Shaping a minibinder against a cytochrome c subunit

The surface covered by the binder is a patch of loops, with a bit of strand at one edge, on the cytochrome c subunit of a cbb3-type cytochrome oxidase from Gemmatimonadaceae. The 92-residue binder meets it with helices 3 and 4. Every structure here is modeled, and every binding outcome is a prediction drawn from those models, not a measurement.

Target: MNARVALVALGTALAATSASAQAPSDGKKIFGATCAACHQATGEGVPEKYPPLAGSEWVTGDEGRLVRVILHGLQGDVEVEGETFNGAMPAWGPTLSDPDIAAVATYIRASFGNKAAPVSTATVTQIRAATKSRATPWTAQELAQVLQVKK

Starting binder: MAERLDELERGLREYGVTDDEIDSARAEVRREHPDAEDDEERAATAKLVLKRRAKAMQSGQPVTMSESELLELWAQAGQLLREARAERAARQ

Each step mutates the parent sequence, meaning the best design so far, and is compared with it. All mutations are in the binder.

What do Q58R and Q79N mean for binding? Predicted binding is reduced, so the parent sequence stays. On helix 3, Q58 hydrogen-bonds to the backbone of target P47 and rests against target K49. Arginine gives up both to contact target E48 and bond to its backbone, perhaps a poor trade. Position 79, on helix 4, only grazes target E44 either way.

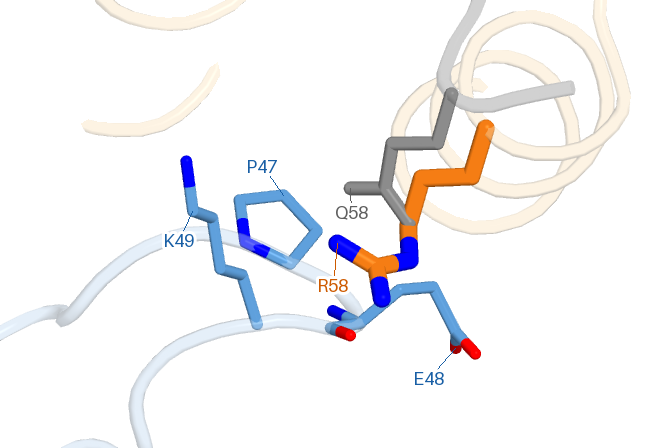
Q58R near target P47, E48 and K49, with the old side chain gray, the new one orange and target residues blue. In every panel, a dashed line is a polar contact in that particular model; the text follows the consensus of the predictions, so the two can differ.

Suppose G78R and Q79R are introduced: is binding predicted to drop? No, it is predicted to rise, and both are carried forward. Glycine 78 on helix 4 hardly reaches the target. Arginine there forms salt bridges with target E44 and E81, lies against E44 and P52, and hydrogen-bonds to the backbone of target A54. Binder K47 also gains a salt bridge to target E83. R79 remains peripheral, so the likelier contributor is R78, whose long, positive side chain suits these acidic loops.

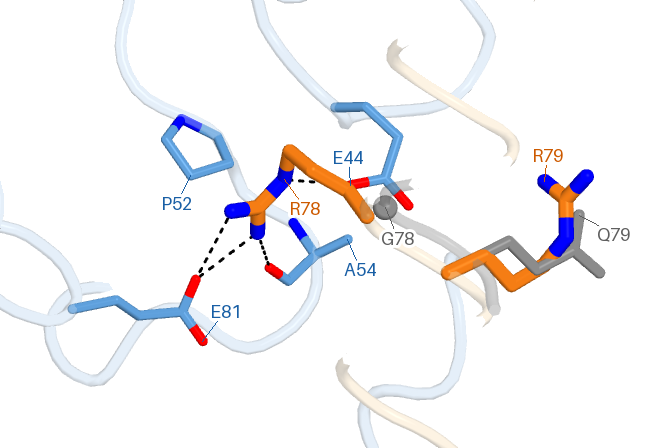
G78R and Q79R with target E44, P52, A54 and E81.

Is A75L with R82Y a neutral change? No, it is predicted to be very detrimental and is discarded. The model cannot place this variant reliably. In the parent sequence, these helix 4 residues both meet target E44: A75 nestles against it and T42, while R82 forms a salt bridge. Lost charge or added bulk could be responsible.

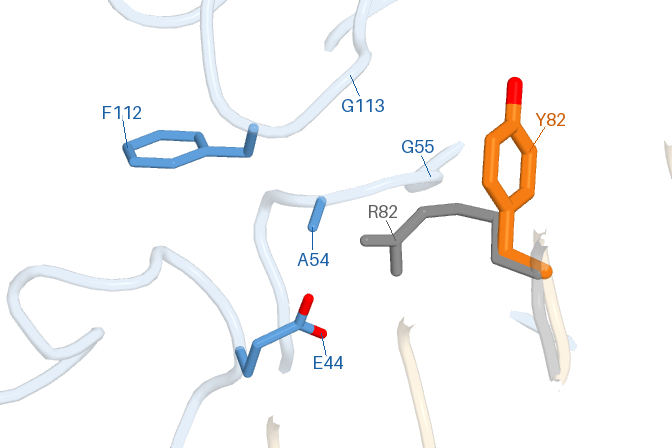
R82Y, laid onto the earlier design's pose, near target E44, A54, G55 and F112.

Can I order L71F with W74R without worrying about binding? No, it is expected to fall sharply, so neither is kept. No dependable complex emerges. On helix 4, L71 normally touches target V46, while W74 covers target E44 and P47 and hydrogen-bonds to the E44 backbone. Arginine's charge may be no substitute for that broad ring.

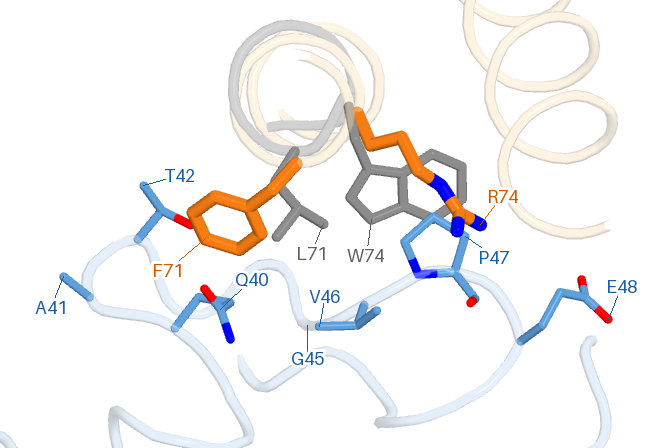
L71F and W74R, laid onto the earlier design's pose, near target Q40, T42, V46 and P47.

How do Q58F and E83A affect binding? Predicted binding is enhanced, and both join the parent sequence. Phenylalanine trades the hydrogen bond to target P47 for contact with target V46 and K49, plausibly because a ring suits valine and the hydrocarbon part of lysine. Binder K51 loses its salt bridge to target E48. Binder position 83, on helix 4, makes no lasting contact, though removing a negative charge could help near an acidic target.

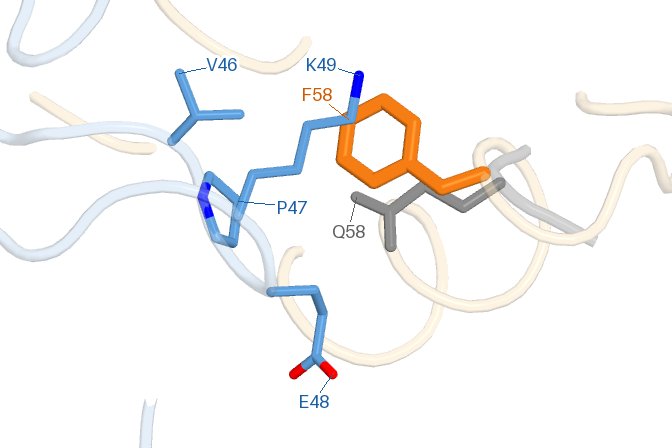
Q58F with target V46, P47, E48 and K49.

With E67R and L71K, is binding predicted to drop? Yes, and both are set aside. On helix 4, position 67 loses its faint touch on target V46. K71 still meets V46 and adds a hydrogen bond to target Q40, while binder A54 gains contact with target E48. The extra contacts do not explain the decline, but a charge beside valine may be unwelcome.

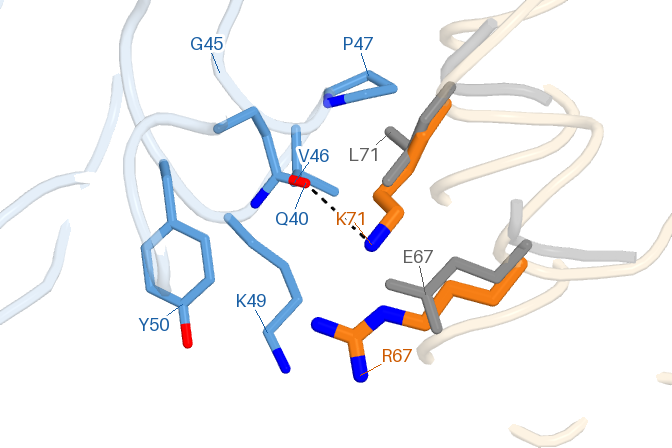
L71K and E67R near target Q40, V46, P47 and K49.

Are D6A and E37D neutral for binding? Yes, they are predicted to be about neutral, and the parent sequence stands. Position 6 in helix 1 and position 37 in a loop have no lasting target contact before or after.

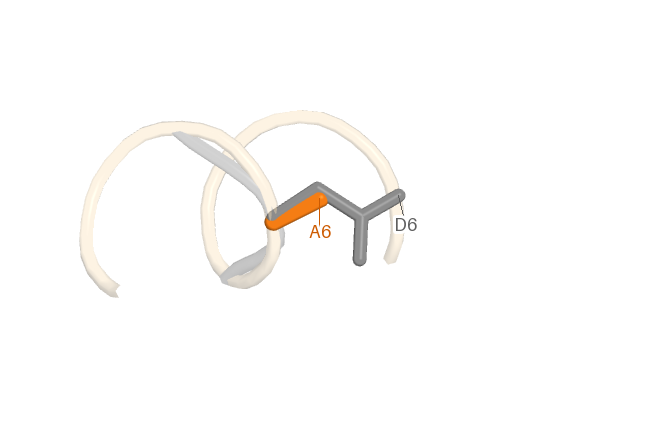
D6A, with no target residue close enough to draw.

Can R78K and R82L be ordered without risking binding? No, a steep loss is predicted, and they are dropped. The variant has no trustworthy placement. Lysine keeps the charge at 78 but lacks arginine's branched tip, which can bond to several partners. Leucine at 82 cannot form the salt bridge to target E44. Either change could matter.

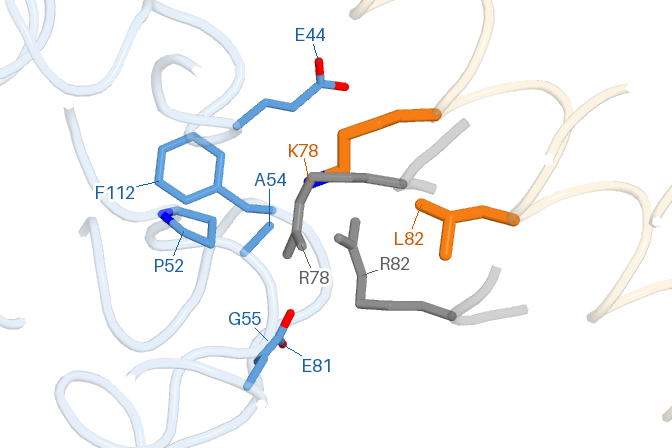
R78K and R82L near target E44, P52, A54 and E81.

What is the consequence of A2S with F58Y? Binding is predicted to improve, and this becomes the parent sequence. Tyrosine sits against target V46 and K49 just as phenylalanine does, and position 2 in helix 1 stays off the interface. The contacts offer no explanation for the gain.

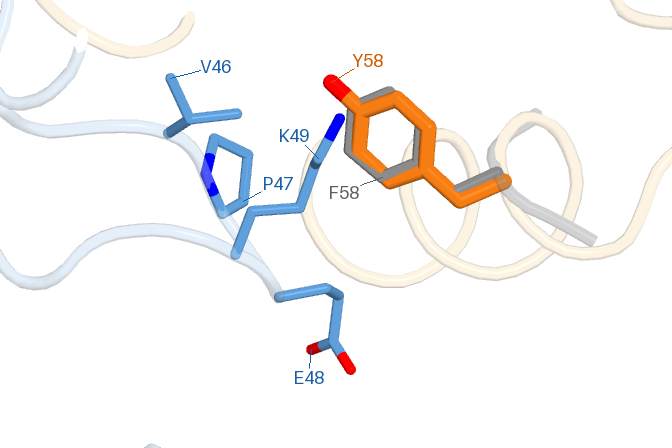
F58Y with target V46, P47, E48 and K49.

If L70W and R82Q are made, should binding drop? Yes, it is predicted to drop heavily, so both are left behind. The model finds no convincing complex. Tryptophan may crowd the spot where L70, on helix 4, meets target P47, and glutamine lacks the charge that pairs R82 with target E44.

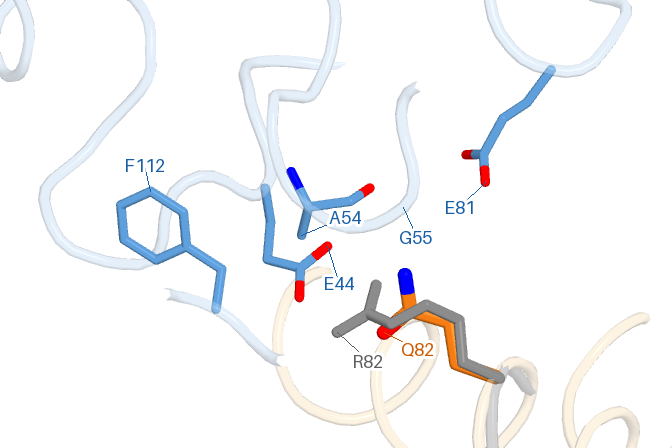
R82Q, laid onto the earlier design's pose, near target E44, A54, E81 and F112.

Is S66T with A75V a neutral pair? Yes, predicted binding is about level, and the parent sequence is retained. Loop position 66 stays clear of the target. Valine at 75 keeps alanine's contacts with target T42 and E44, suggesting room for a slightly larger side chain.

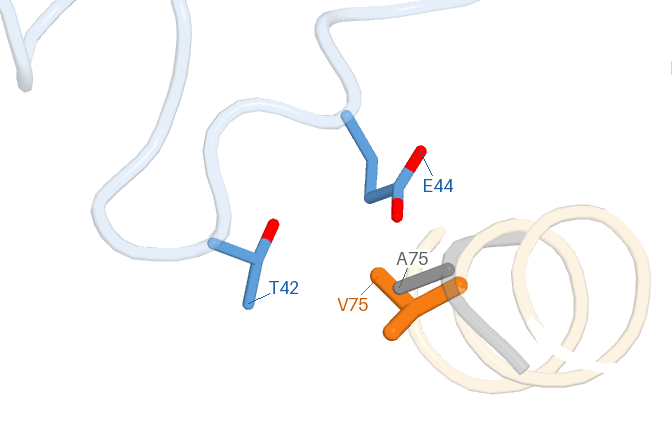
A75V with target T42 and E44.

Is it safe for binding to order L71M with R82P? No, predicted binding falls steeply, and neither is adopted. Again the binder cannot be placed with confidence. Methionine is a fairly mild replacement for the leucine beside target V46. Proline is the stronger suspect, since it removes the salt bridge to target E44 and tends to disrupt helices.

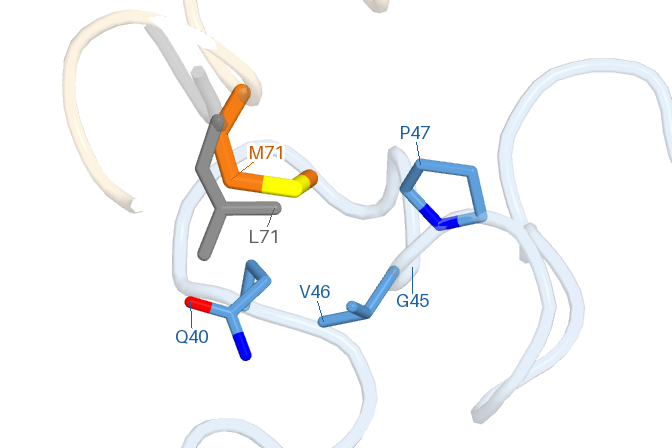
L71M near target Q40, G45, V46 and P47.

What do M1S and Y58F do to binding? It is essentially unaltered in the prediction, so the parent sequence stays. The first residue has no steady target contact, and either ring at 58 meets target V46 and K49. This casts doubt on crediting the earlier gain to tyrosine's hydroxyl.

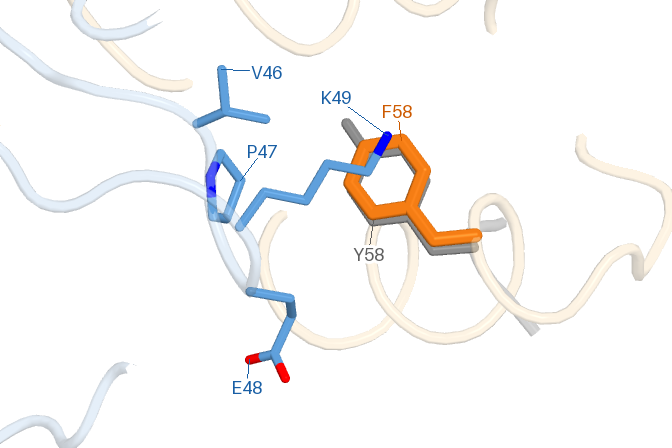
Y58F with target V46, P47, E48 and K49.

Assume A56Q and A75V are introduced: does predicted binding drop? No, it stays about level, and they are not taken up. Position 56 on helix 3 does not engage the target. V75 again touches target T42 and E44, although binder W74 loses its packing against E44, with little apparent cost.

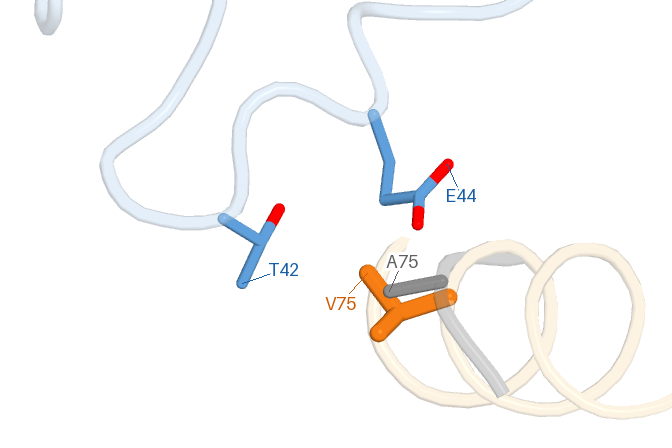
A75V beside target T42 and E44.

Would K47N with L71W be neutral? No, it is predicted to be strongly detrimental and is rejected. On helix 3, N47 replaces the salt bridge to target E83 with a hydrogen bond. W71 reaches target Q40 as well as V46, and binder R82 gains a salt bridge to target E81. However, Y58 loses target V46, and R78 loses its salt bridge to target E44 and its bond to the target A54 backbone. The bulky ring may shift the binder.

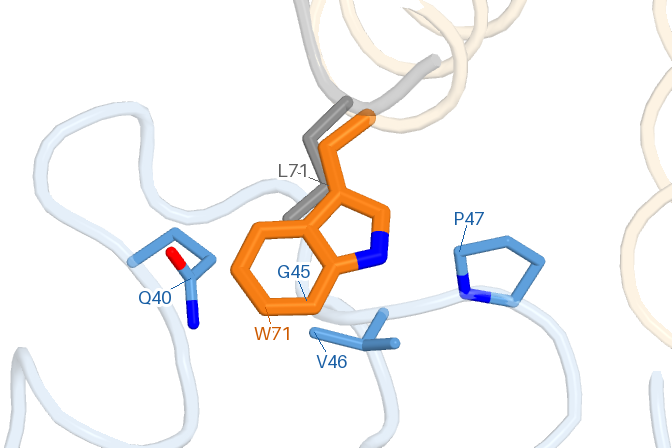
L71W with target Q40, G45, V46 and P47.

Can I order L71Y with R78M and expect to keep binding? No, binding is predicted to decline, so the parent sequence holds. Methionine retains only packing against target E44, giving up both salt bridges, the backbone bond and target P52, which is the likeliest cost. Y71 touches target Q40 and V46. Binder Y58 shifts from V46 toward target E48 and the P47 backbone, and K47 adds packing against target E83.

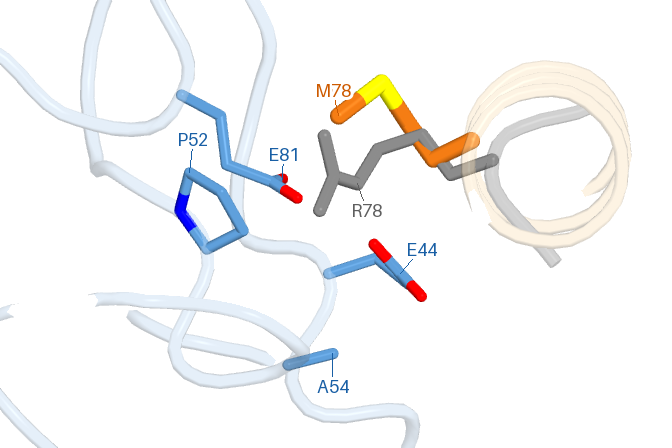
R78M with target E44, P52, A54 and E81.

How does binding respond to A54P with Y58F? It is predicted to be greatly reduced, and neither is kept. Binder position 54 loses target P47, as does L70, and the ring at 58 no longer holds any target contact. Since Y58F is tolerated alongside M1S, proline distorting helix 3 is the probable cause.

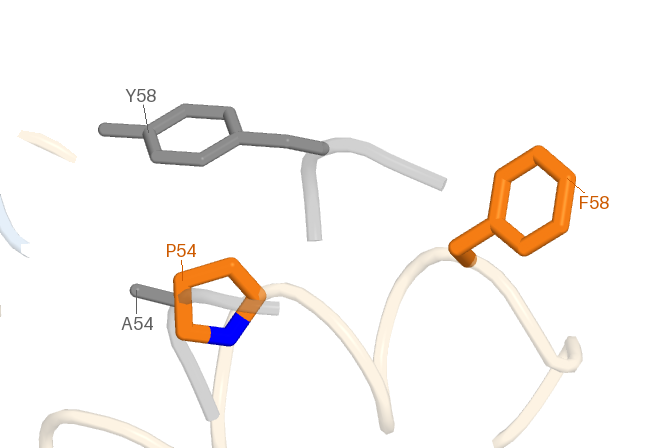
Y58F and A54P, with the old binder laid onto the new pose and no target residue close enough to draw.

Given W74V and R79S, is binding predicted to drop? Yes, severely, and the parent sequence is unchanged. No reliable complex is modeled. Valine cannot span target E44 and P47 or offer tryptophan's side-chain hydrogen bond. R79 only skims E44, so W74V seems the larger loss, though serine also removes a positive charge.

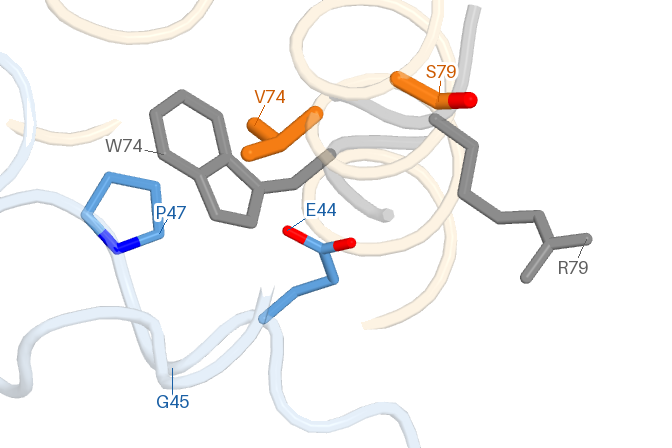
W74V and R79S near target E44, G45 and P47.

The best design comes from the A2S and F58Y step and differs from the start by A2S, Q58Y, G78R, Q79R and E83A. Its modeled interface is confident, and its predicted binding is far better than the starting binder's.

Final binder: MSERLDELERGLREYGVTDDEIDSARAEVRREHPDAEDDEERAATAKLVLKRRAKAMYSGQPVTMSESELLELWAQARRLLRAARAERAARQ

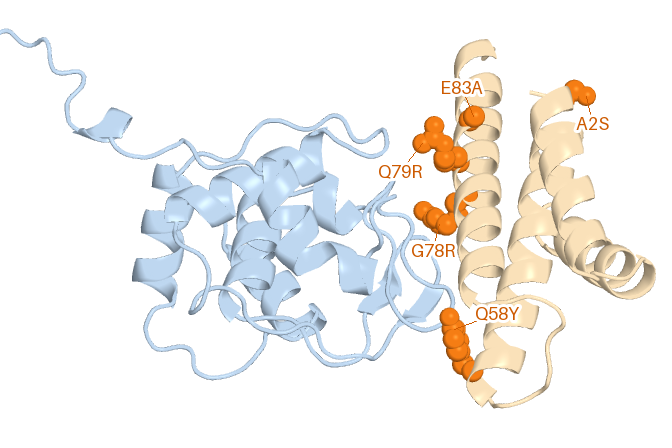
The final complex, with the target pale blue, the binder pale orange and side chains that differ from the start as orange spheres.

For this target, the predictions favor positive side chains around a nonpolar center. Binder R78 links target E44, E81 and the A54 backbone, R82 also pairs with E44, and K47 and K51 pair with target E83. In the center, target V46 and P47 are best served by binder W74, leucines at 70 and 71, alanine at 54 and a tyrosine or phenylalanine at 58. Position 75 accepts alanine or valine.

The predictions disfavor proline in the contacting helices and replacement of L71, W74, R78 or R82. Because every mutation is tested with a partner, these preferences for individual positions remain inferences.